Side-chain swaps in a minibinder against a thioredoxin-like protein

The target is a thioredoxin-like fold domain-containing protein from Methanomicrobia: MKLSVKVIGTDPPCPRCHRTYELVGELAEELGIDVELEKLVVGTAEAERYGRCVSLRQFAELVGEPMPDISDELARGDAEGLDRKAKPLLERHPDSGLILAPAVVINDELKFFGQVPQKEDLRVALLEARSIEGGEA

The starting design is a 63-residue minibinder: QRRYNLSAAERRAAEAYRRIRREERRRGRPIEYEEMTPEERILLMHFWLLFNPDDVPEDVEVQ

Co-folded model of the target and the binder:
């Protein structure tokens, strides 16, 4: 029995999407979980099953908020700082129907979007999904 | 999107994206993450925060 994990990312891959895919692989190995890992690309029909794929700029526009000022983070390639600045915007609009890369879908349920997940949060989500699948005797 | 003026930084990001796509077409296979320079990776991060697949600008003029 395998967990199904899909990472929705960009093509060509940006660093945030690449790191998210690596994290799932790393955690699956650390936890000894058998994972069927698949990459989906934003804008394809497969990815759109989970929500309308938009950029961060488009997200802010559609929900009526200013784009976060991430110019310094972009200039130095600071993906963590960028995600920290964007997180409040995403958290204020959890039910928008909009998703952004990187996103993580576990067993057909969208768990994360618009940020590289914290490793501990992704660990919890994988363990919860494993427990629901009834792997425990 | 391409109907709007782009900042200098946005133009650099779009140019990096188009350069990578041209190289993929020339060689007939995708560019792997490891094949991109650190600068290209940062520019792609910037690009995808601004554009989605439906809004990707067509080739801009190379000077």
């Amino acid at each position: 029995m395998k967990l199904s994990v899909k990472v929705i990312g960009t093509d060509p891959p940006c660093p945030r999407c690449h790191r998210t895919y690596e994290l799932v692989g790393e955690l699956a190995e650390e936890l000894g979980i058998d994972v069927e890992l698949e990459k989906l690309v934003v804008g394809t029909a497969e990815a759109e099953r989970y929500g309308r794929c938009v950029s961060l700029r488009q997200f802010a526009e559609l929900v009526g908020e200013p784009m976060p000022d991430i110019s310094d983070e972009l200039a130095r390639g600071d993906a963590e700082g960028l995600d920290r600045k964007a997180k409040p915007l995403l958290e204020r609009h959890p039910d928008s129907g909009l998703i952004l890369a990187p996103a993580v879908v576990i067993n057909d349920e969208l768990k994360f979007f618009g940020q590289v997940p914290q490793k501990e949060d992704l660990r919890v989500a994988l363990l919860e999904a494993r427990s629901i699948e009834g792997g425990e005797a | 999107q391409r109907r709007y003026n782009l900042s200098a930084a946005e133009r650099r990001a779009a140019e990096a994206y188009r350069r990578i796509r041209r190289e993929e077409r020339r060689r007939g296979r995708p560019i792997e993450y490891e094949e991109m320079t650190p600068e290209e990776r940062i520019l792609l991060m910037h690009f995808w925060l601004l554009f989605n697949p439906d809004d990707v600008p067509e080739d801009v003029e190379v000077q």

The target's site includes a proline-rich stretch from Thr10 to His18, a segment from Cys53 to Gln58 with Val42 nearby, and a largely nonpolar patch around Leu56, Ile70, Leu74 and Leu82. The binder meets it with two helices and their adjoining loops. Every structure and every judgment of binding here is computed, not measured. Swapped residues are always the binder's, and the residues they touch are the target's.

1. The first candidate combines E24R, M45D and H46I. Glu24 sits near the like-charged Asp11, Met45 rests on Arg16, Gly77 and Ala79, and His46 touches Leu74. It is a poorer predicted binder than the start. Arg24 and Asp45 form salt bridges with Asp11 and Arg16, and Ile46 reaches Gly77 and Leu82, but the binder's Arg21 loses its bonds to Asp11. The new charge pairs may not repay that loss and the removal of a nonpolar methionine.

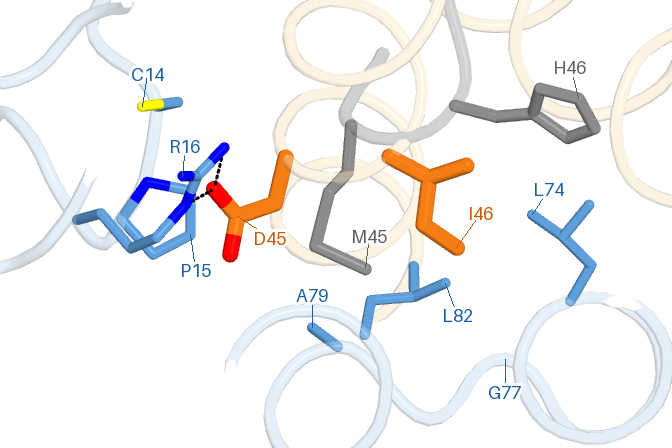
M45D and H46I near the target's Arg16, Leu74 and Gly77, with old side chains gray, new ones orange and target residues blue. Each close-up shows one of several predicted models, with close polar atoms joined by dashes; only those that persist from model to model count as bonds in the text.

2. Next come Y33D, L50I and P53E. Tyr33, in a loop, covers Pro13, Pro15 and His18; Leu50 lies against Arg57 and hydrogen-bonds through its backbone to Ser55 and Arg57; Pro53 touches Val42. The result is a far poorer predicted binder. Asp33 keeps only His18, Ile50 loses the bond to Arg57, and Glu53 just grazes Val42. Uncovering the target's prolines is one plausible cost.

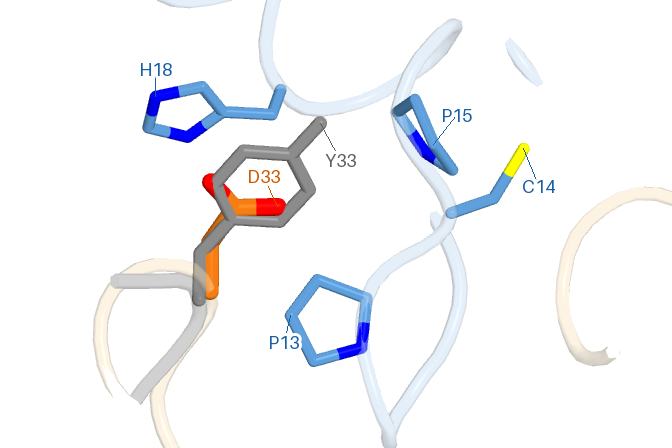
Y33D beside the target's Pro13, Pro15 and His18.

3. L44F, M45N and L49F all fall in the second helix, where Leu44 touches Pro12, Met45 spans Arg16, Gly77 and Ala79, and Leu49 nestles among Leu56, Leu74 and Leu82. This candidate is a much poorer predicted binder. Phe44 keeps Pro12, but Asn45 leaves Gly77 and Ala79, and Phe49 loses Leu74 and a backbone bond to Arg57. The rigid rings may displace the helix.

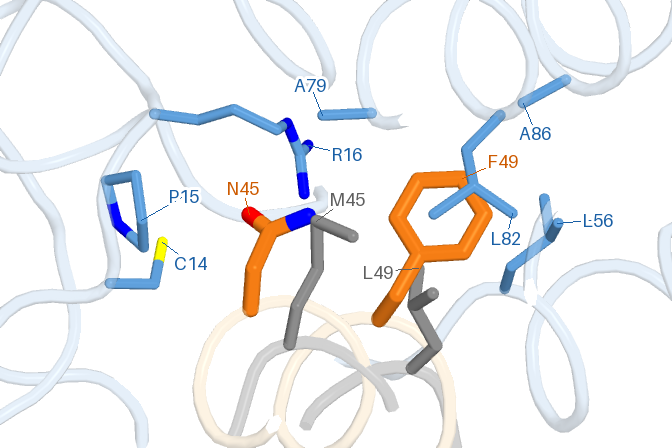
L49F and M45N among the target's Arg16, Leu56 and Leu82.

4. Y17E, F51Y and N52E replace a tyrosine on Pro12, a phenylalanine brushing Ser55 and Arg57, and an asparagine that touches Val54 and hydrogen-bonds to Gln58. They make a far poorer predicted binder. The complex cannot be modelled reliably, so there are no contacts to explain why.

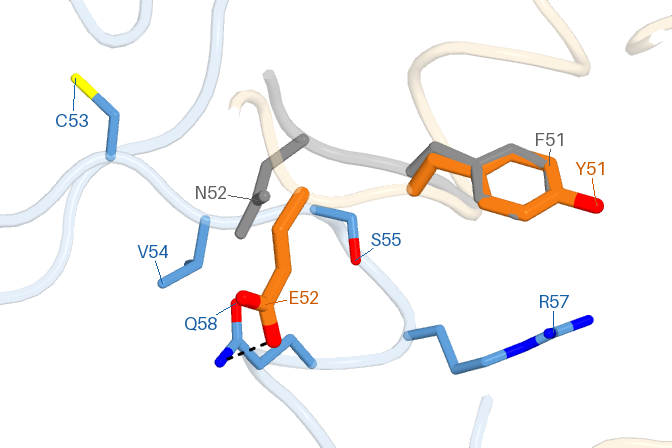
N52E and F51Y near the target's Val54, Arg57 and Gln58.

5. F51E and N52V revisit the loop, where Phe51 makes only glancing contact and Asn52 holds Val54 and Gln58. Again the candidate is a poorer predicted binder. Glu51 bonds to Gln58 but approaches the negative Glu61, while Val52 finds no lasting partner. Repulsion and lost contact could both contribute.

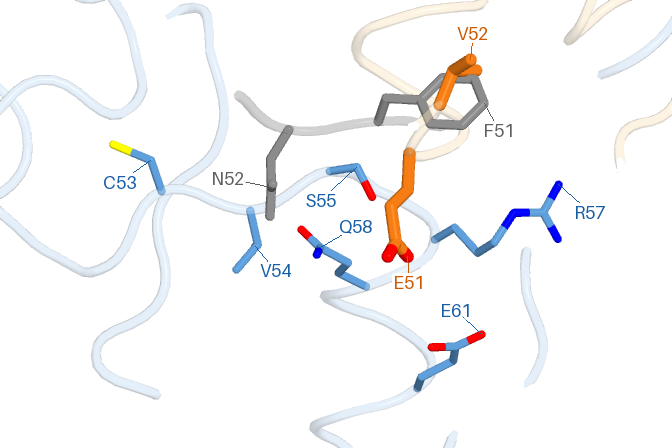
F51E and N52V near the target's Val54, Gln58 and Glu61.

6. E34N and P53D alter two loop residues, one skimming His18 and the other resting on Val42. The pair yields a poorer predicted binder. Neither replacement holds a contact, and the binder's Arg21 loses its salt bridge to Asp11. Removing proline may also loosen the loop.

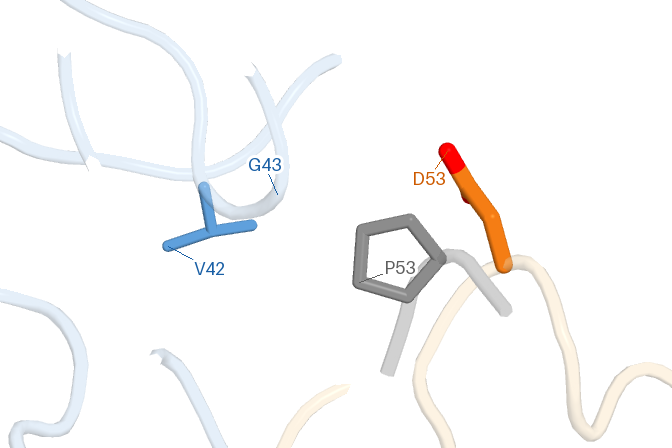
P53D beside the target's Val42 and Gly43.

7. R41M and L44R change the second helix where Arg41 meets Pro15 and Leu44 meets Pro12. This is a far poorer predicted binder, with no dependable placement on the target. A charge at 44 may suit the nonpolar proline badly, though no contacts are available to check that.

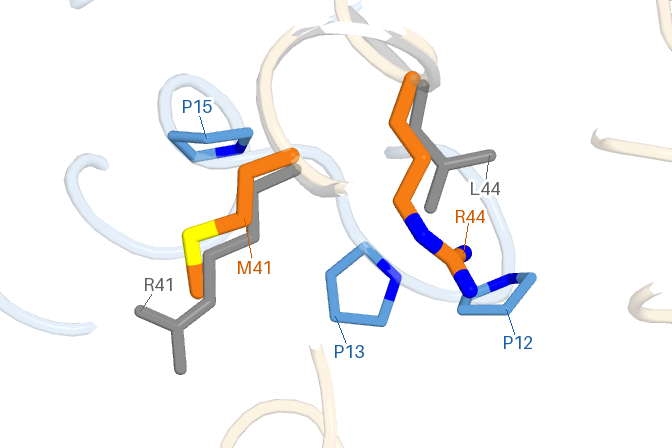
L44R and R41M by the target's Pro12, Pro13 and Pro15.

8. I42V, L44Y and P53K affect residues touching Gly77, Pro12 and Val42, respectively. A much poorer predicted binder results. Val42 of the binder keeps Gly77, Lys53 makes little contact, and Tyr44 bonds to the Asp11 backbone. However, the binder's Tyr17, Arg21 and Trp48 all lose interactions with Asp11 or Pro12. The same losses accompany Phe44 in candidate 3, suggesting that a ring here crowds its neighbors.

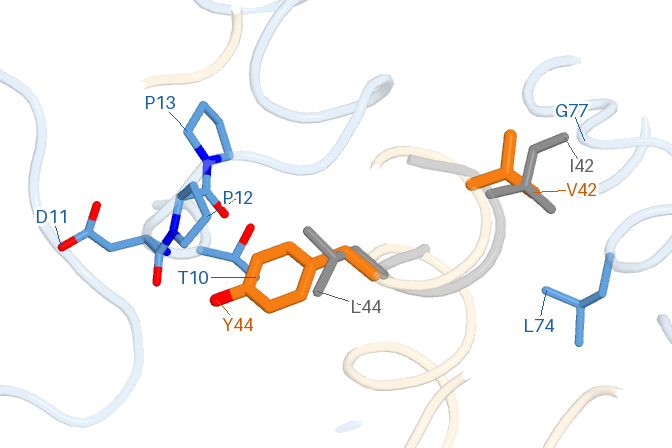
L44Y and I42V with the target's Asp11, Pro12 and Gly77.

9. This candidate carries R21V, W48M and L49M. Arg21 pairs with Asp11, Trp48 touches Thr10 and bonds to the Pro12 backbone, and Leu49 occupies the leucine patch. It is a poorer predicted binder. Met49 adds Arg16 and Ile70, and Met48 reaches Cys14, but Val21 loses touch with the target. The polar bonds lost at 21 and 48 may outweigh the extra packing.

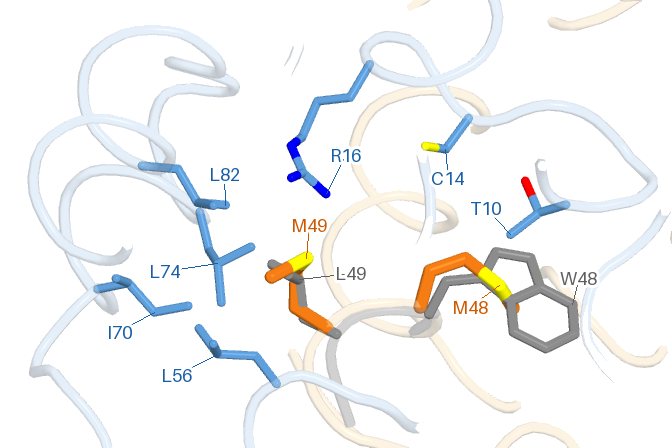
L49M and W48M among the target's Thr10, Cys14, Ile70 and Leu82.

10. Y33D returns with P53M, removing the ring over Pro13, Pro15 and His18 and the proline on Val42. The candidate is a far poorer predicted binder and has no trustworthy bound structure. It shares Asp33 with candidate 2, but both also change Pro53, so the blame cannot be divided.

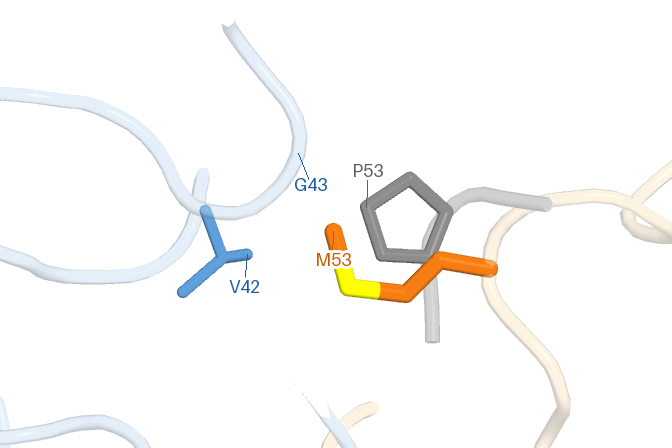
P53M laid onto the earlier design's pose, near the target's Val42 and Gly43.

11. I42R, M45A and L50F replace the isoleucine on Gly77, the methionine across Arg16, Gly77 and Ala79, and the leucine on Arg57. Together they give a poorer predicted binder. Arg42 only brushes Leu74 and Ala75, and Ala45 touches just Pro15. Phe50 gains Met67 and Leu74 but loses its backbone bonds. Alanine probably leaves the space at 45 underfilled.

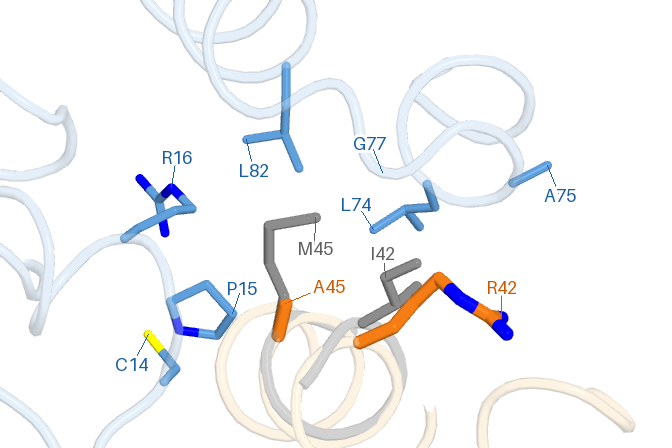
M45A and I42R near the target's Pro15, Leu74 and Gly77.

12. I20L, W48Q and L49M are tried together. Ile20 touches Pro12, Trp48 meets Thr10 and the Pro12 backbone, and Leu49 sits among the target's leucines. This is a better predicted binder, and it becomes the best design so far with all three swaps. Leu20 keeps Pro12. Gln48 fits against Thr10, Cys14 and Ala101 and hydrogen-bonds to Arg16, while Met49 extends to Arg16 and Ile70. A slimmer, polar residue at 48 may allow closer seating, since the binder's Ile31, Met36 and Leu44 gain contacts too. Candidate 9 also has Met49, so that swap is no guarantee of improvement.

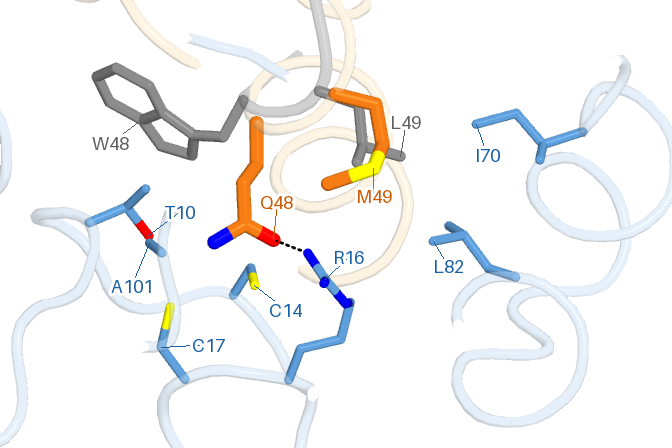
L49M and W48Q among the target's Cys14, Arg16, Ile70 and Ala101.

13. On this new background, Y33L and L50Q change the residues covering Pro13, Pro15 and His18 and lying against Arg57. The outcome is a far poorer predicted binder than the best design so far. Leu33 keeps all three partners, and Gln50 trades packing on Arg57 for a side-chain hydrogen bond. The binder's Ile31, Met36 and Leu44 lose their recent gains, hinting at a looser fit around Pro12 and Cys14.

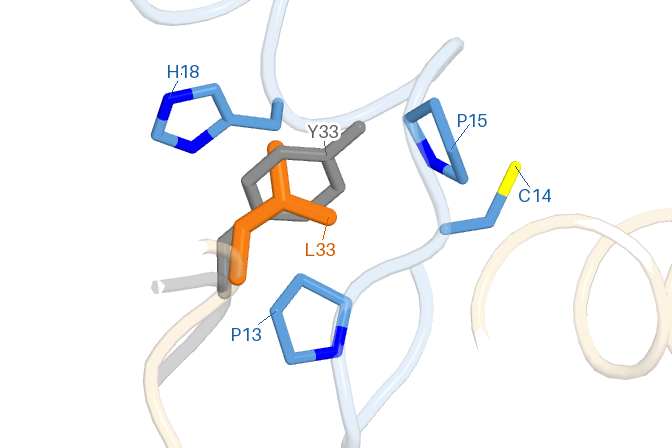
Y33L against the target's Pro13, Pro15 and His18.

14. E24L joins Y33L and L50K. Glu24 now touches Pro12 while remaining near Asp11, Tyr33 covers Pro13, Pro15 and His18, and Leu50 meets Arg57. This too is a far poorer predicted binder, and its position on the target is unresolved. Lys50 might be repelled by Arg57, but that is conjecture.

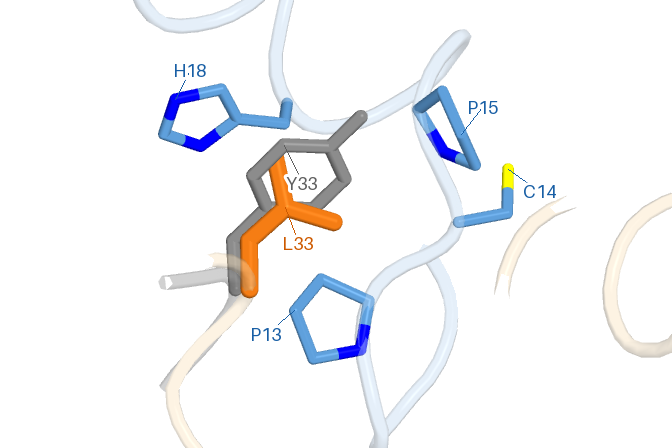
Y33L with the target's Pro13, Cys14, Pro15 and His18.

15. I42R is paired with N52M. Ile42 touches Gly77, while Asn52 here bonds to the Cys53 backbone and rests on Gln58. The candidate is a better predicted binder, and both swaps pass into the best design so far. Arg42 keeps Gly77 and hydrogen-bonds to the Leu74 backbone. Met52 spreads over the target's Val42, Cys53 and Val54, a nonpolar surface that plausibly suits a long, flexible side chain. Neither swap is tested alone, so they share the credit.

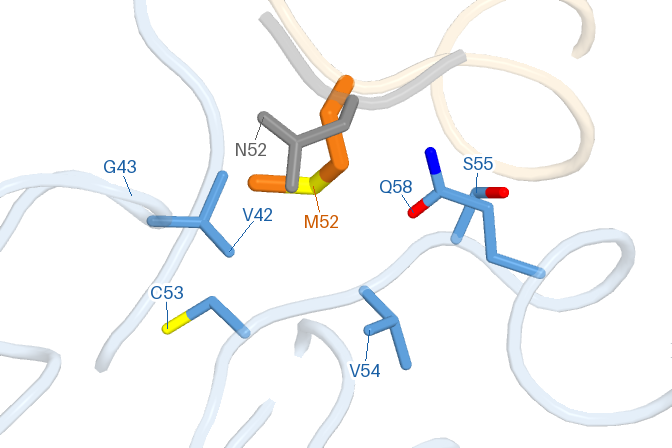
N52M beside the target's Val42, Cys53 and Val54.

16. M45L, H46W and M52H follow. Met45 now touches Pro15, Arg16, Gly77, Ala79 and Leu82, His46 meets Leu74, and Met52 covers Val42, Cys53 and Val54. They produce a poorer predicted binder. Leu45 gains Cys14 but loses Ala79, and His52 trades its packing for a bond to the Cys53 backbone. Trp46 bonds to the Leu74 backbone as the binder's Arg42 lets go, so that gain may be only an exchange.

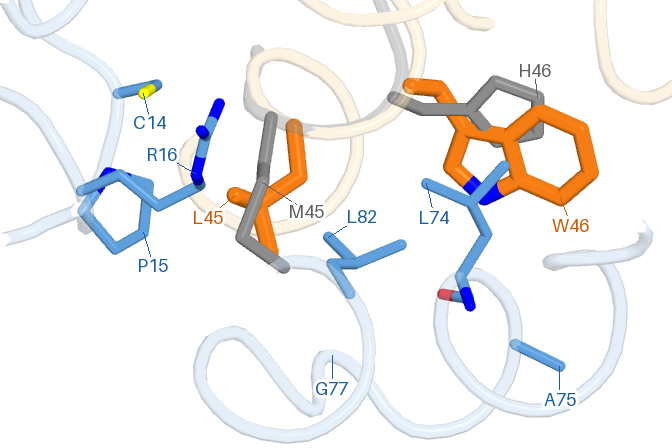
M45L and H46W near the target's Arg16, Leu74 and Leu82.

17. I31M, R41M and M49V replace residues on Pro12, on Pro15 and in the patch between Arg16 and Leu74. This combination is a poorer predicted binder. Both new methionines keep their prolines, but Val49 no longer packs against Arg16 or Leu56. Valine is probably too short to fill the pocket.

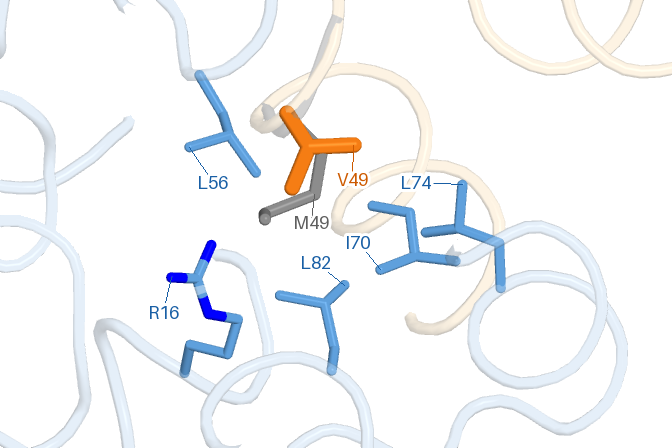
M49V among the target's Arg16, Leu56, Ile70, Leu74 and Leu82.

18. R42G, L44M and M49K change the arginine bonded to Leu74, the leucine on Pro12 and Cys14, and the methionine in the leucine patch. Here too the result is a poorer predicted binder. Met44 keeps both partners, but Gly42 loses contact, and Lys49 retains only Ile70, without the backbone bonds. A charge likely sits badly there, and glycine may weaken the helix.

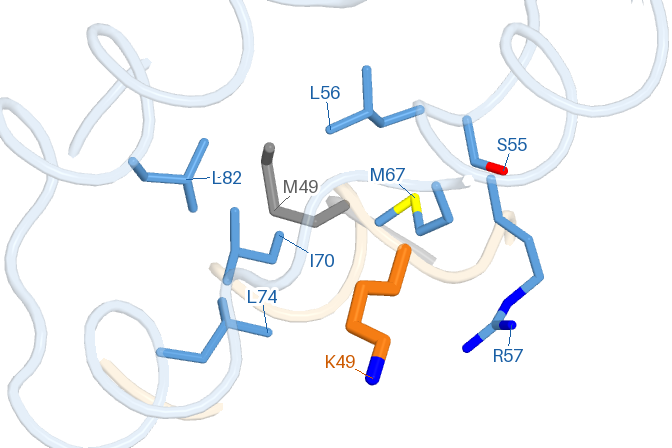
M49K near the target's Leu56, Arg57 and Ile70.

19. H46I, M49D and L50N alter the histidine on Leu74, the methionine in the patch and the leucine on Arg57. The candidate is a poorer predicted binder. Ile46 keeps Leu74. Asp49 forms a salt bridge with Arg16 but loses Leu74, and Asn50 hydrogen-bonds to Arg57 while giving up its packing and backbone bonds. Burying polar groups probably costs more than these bonds return.

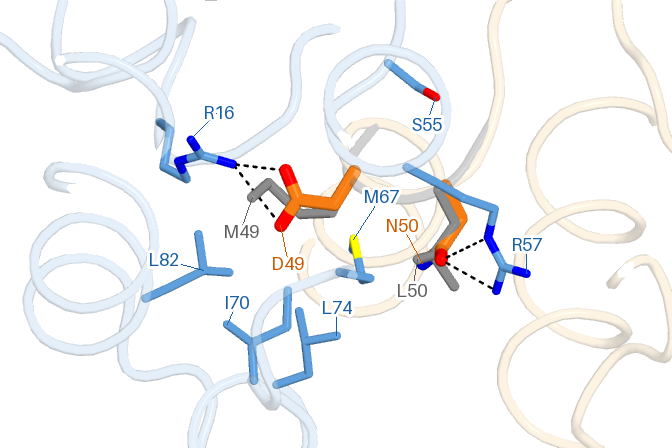
M49D and L50N near the target's Arg16, Arg57 and Leu74.

The best design overall is candidate 15, carrying I20L, I42R, W48Q, L49M and N52M. It is a far better predicted binder than the start, with a confidently modelled interface: QRRYNLSAAERRAAEAYRRLRREERRRGRPIEYEEMTPEERRLLMHFQMLFMPDDVPEDVEVQ

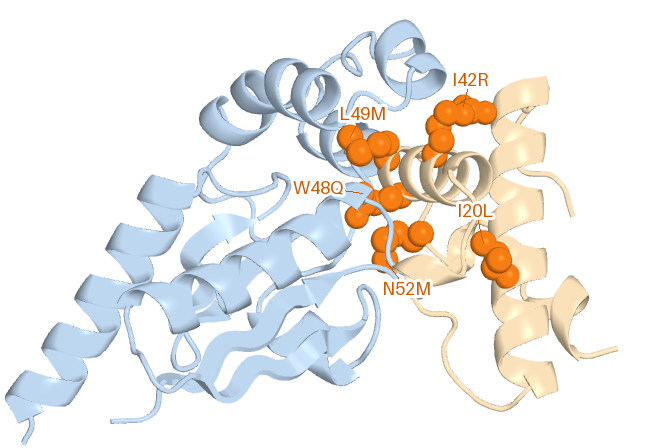
The whole final complex, with the target pale blue, the binder pale orange and side chains that differ from the start as orange spheres.

The predictions favor close nonpolar packing edged with polar bonds, although every candidate combines swaps, so each preference is an inference. Over the target's Pro12 to His18, they favor the binder's Tyr33 and a leucine at 44, supported by Leu20, Ile31 and Met36. Flexible methionines suit 45, across Arg16, Gly77 and Ala79; 49, in the pocket of Leu56, Ile70, Leu74 and Leu82; and 52, on the target's Val42, Cys53 and Val54. Leucine suits 50, where the backbone joins that of 49 in bonding to the target's Ser55 to Arg57.

The favored polar links run from the binder's Glu10 to Arg57, Arg21 to Asp11, Arg42 to the Leu74 backbone and Gln48 to Arg16. The predictions weigh against rings or charge at 44, short or charged residues at 45 and 49, and replacing the binder's Tyr33, Leu50 or Pro53. No candidate that trades a nonpolar side chain for a new salt bridge comes out as a better predicted binder.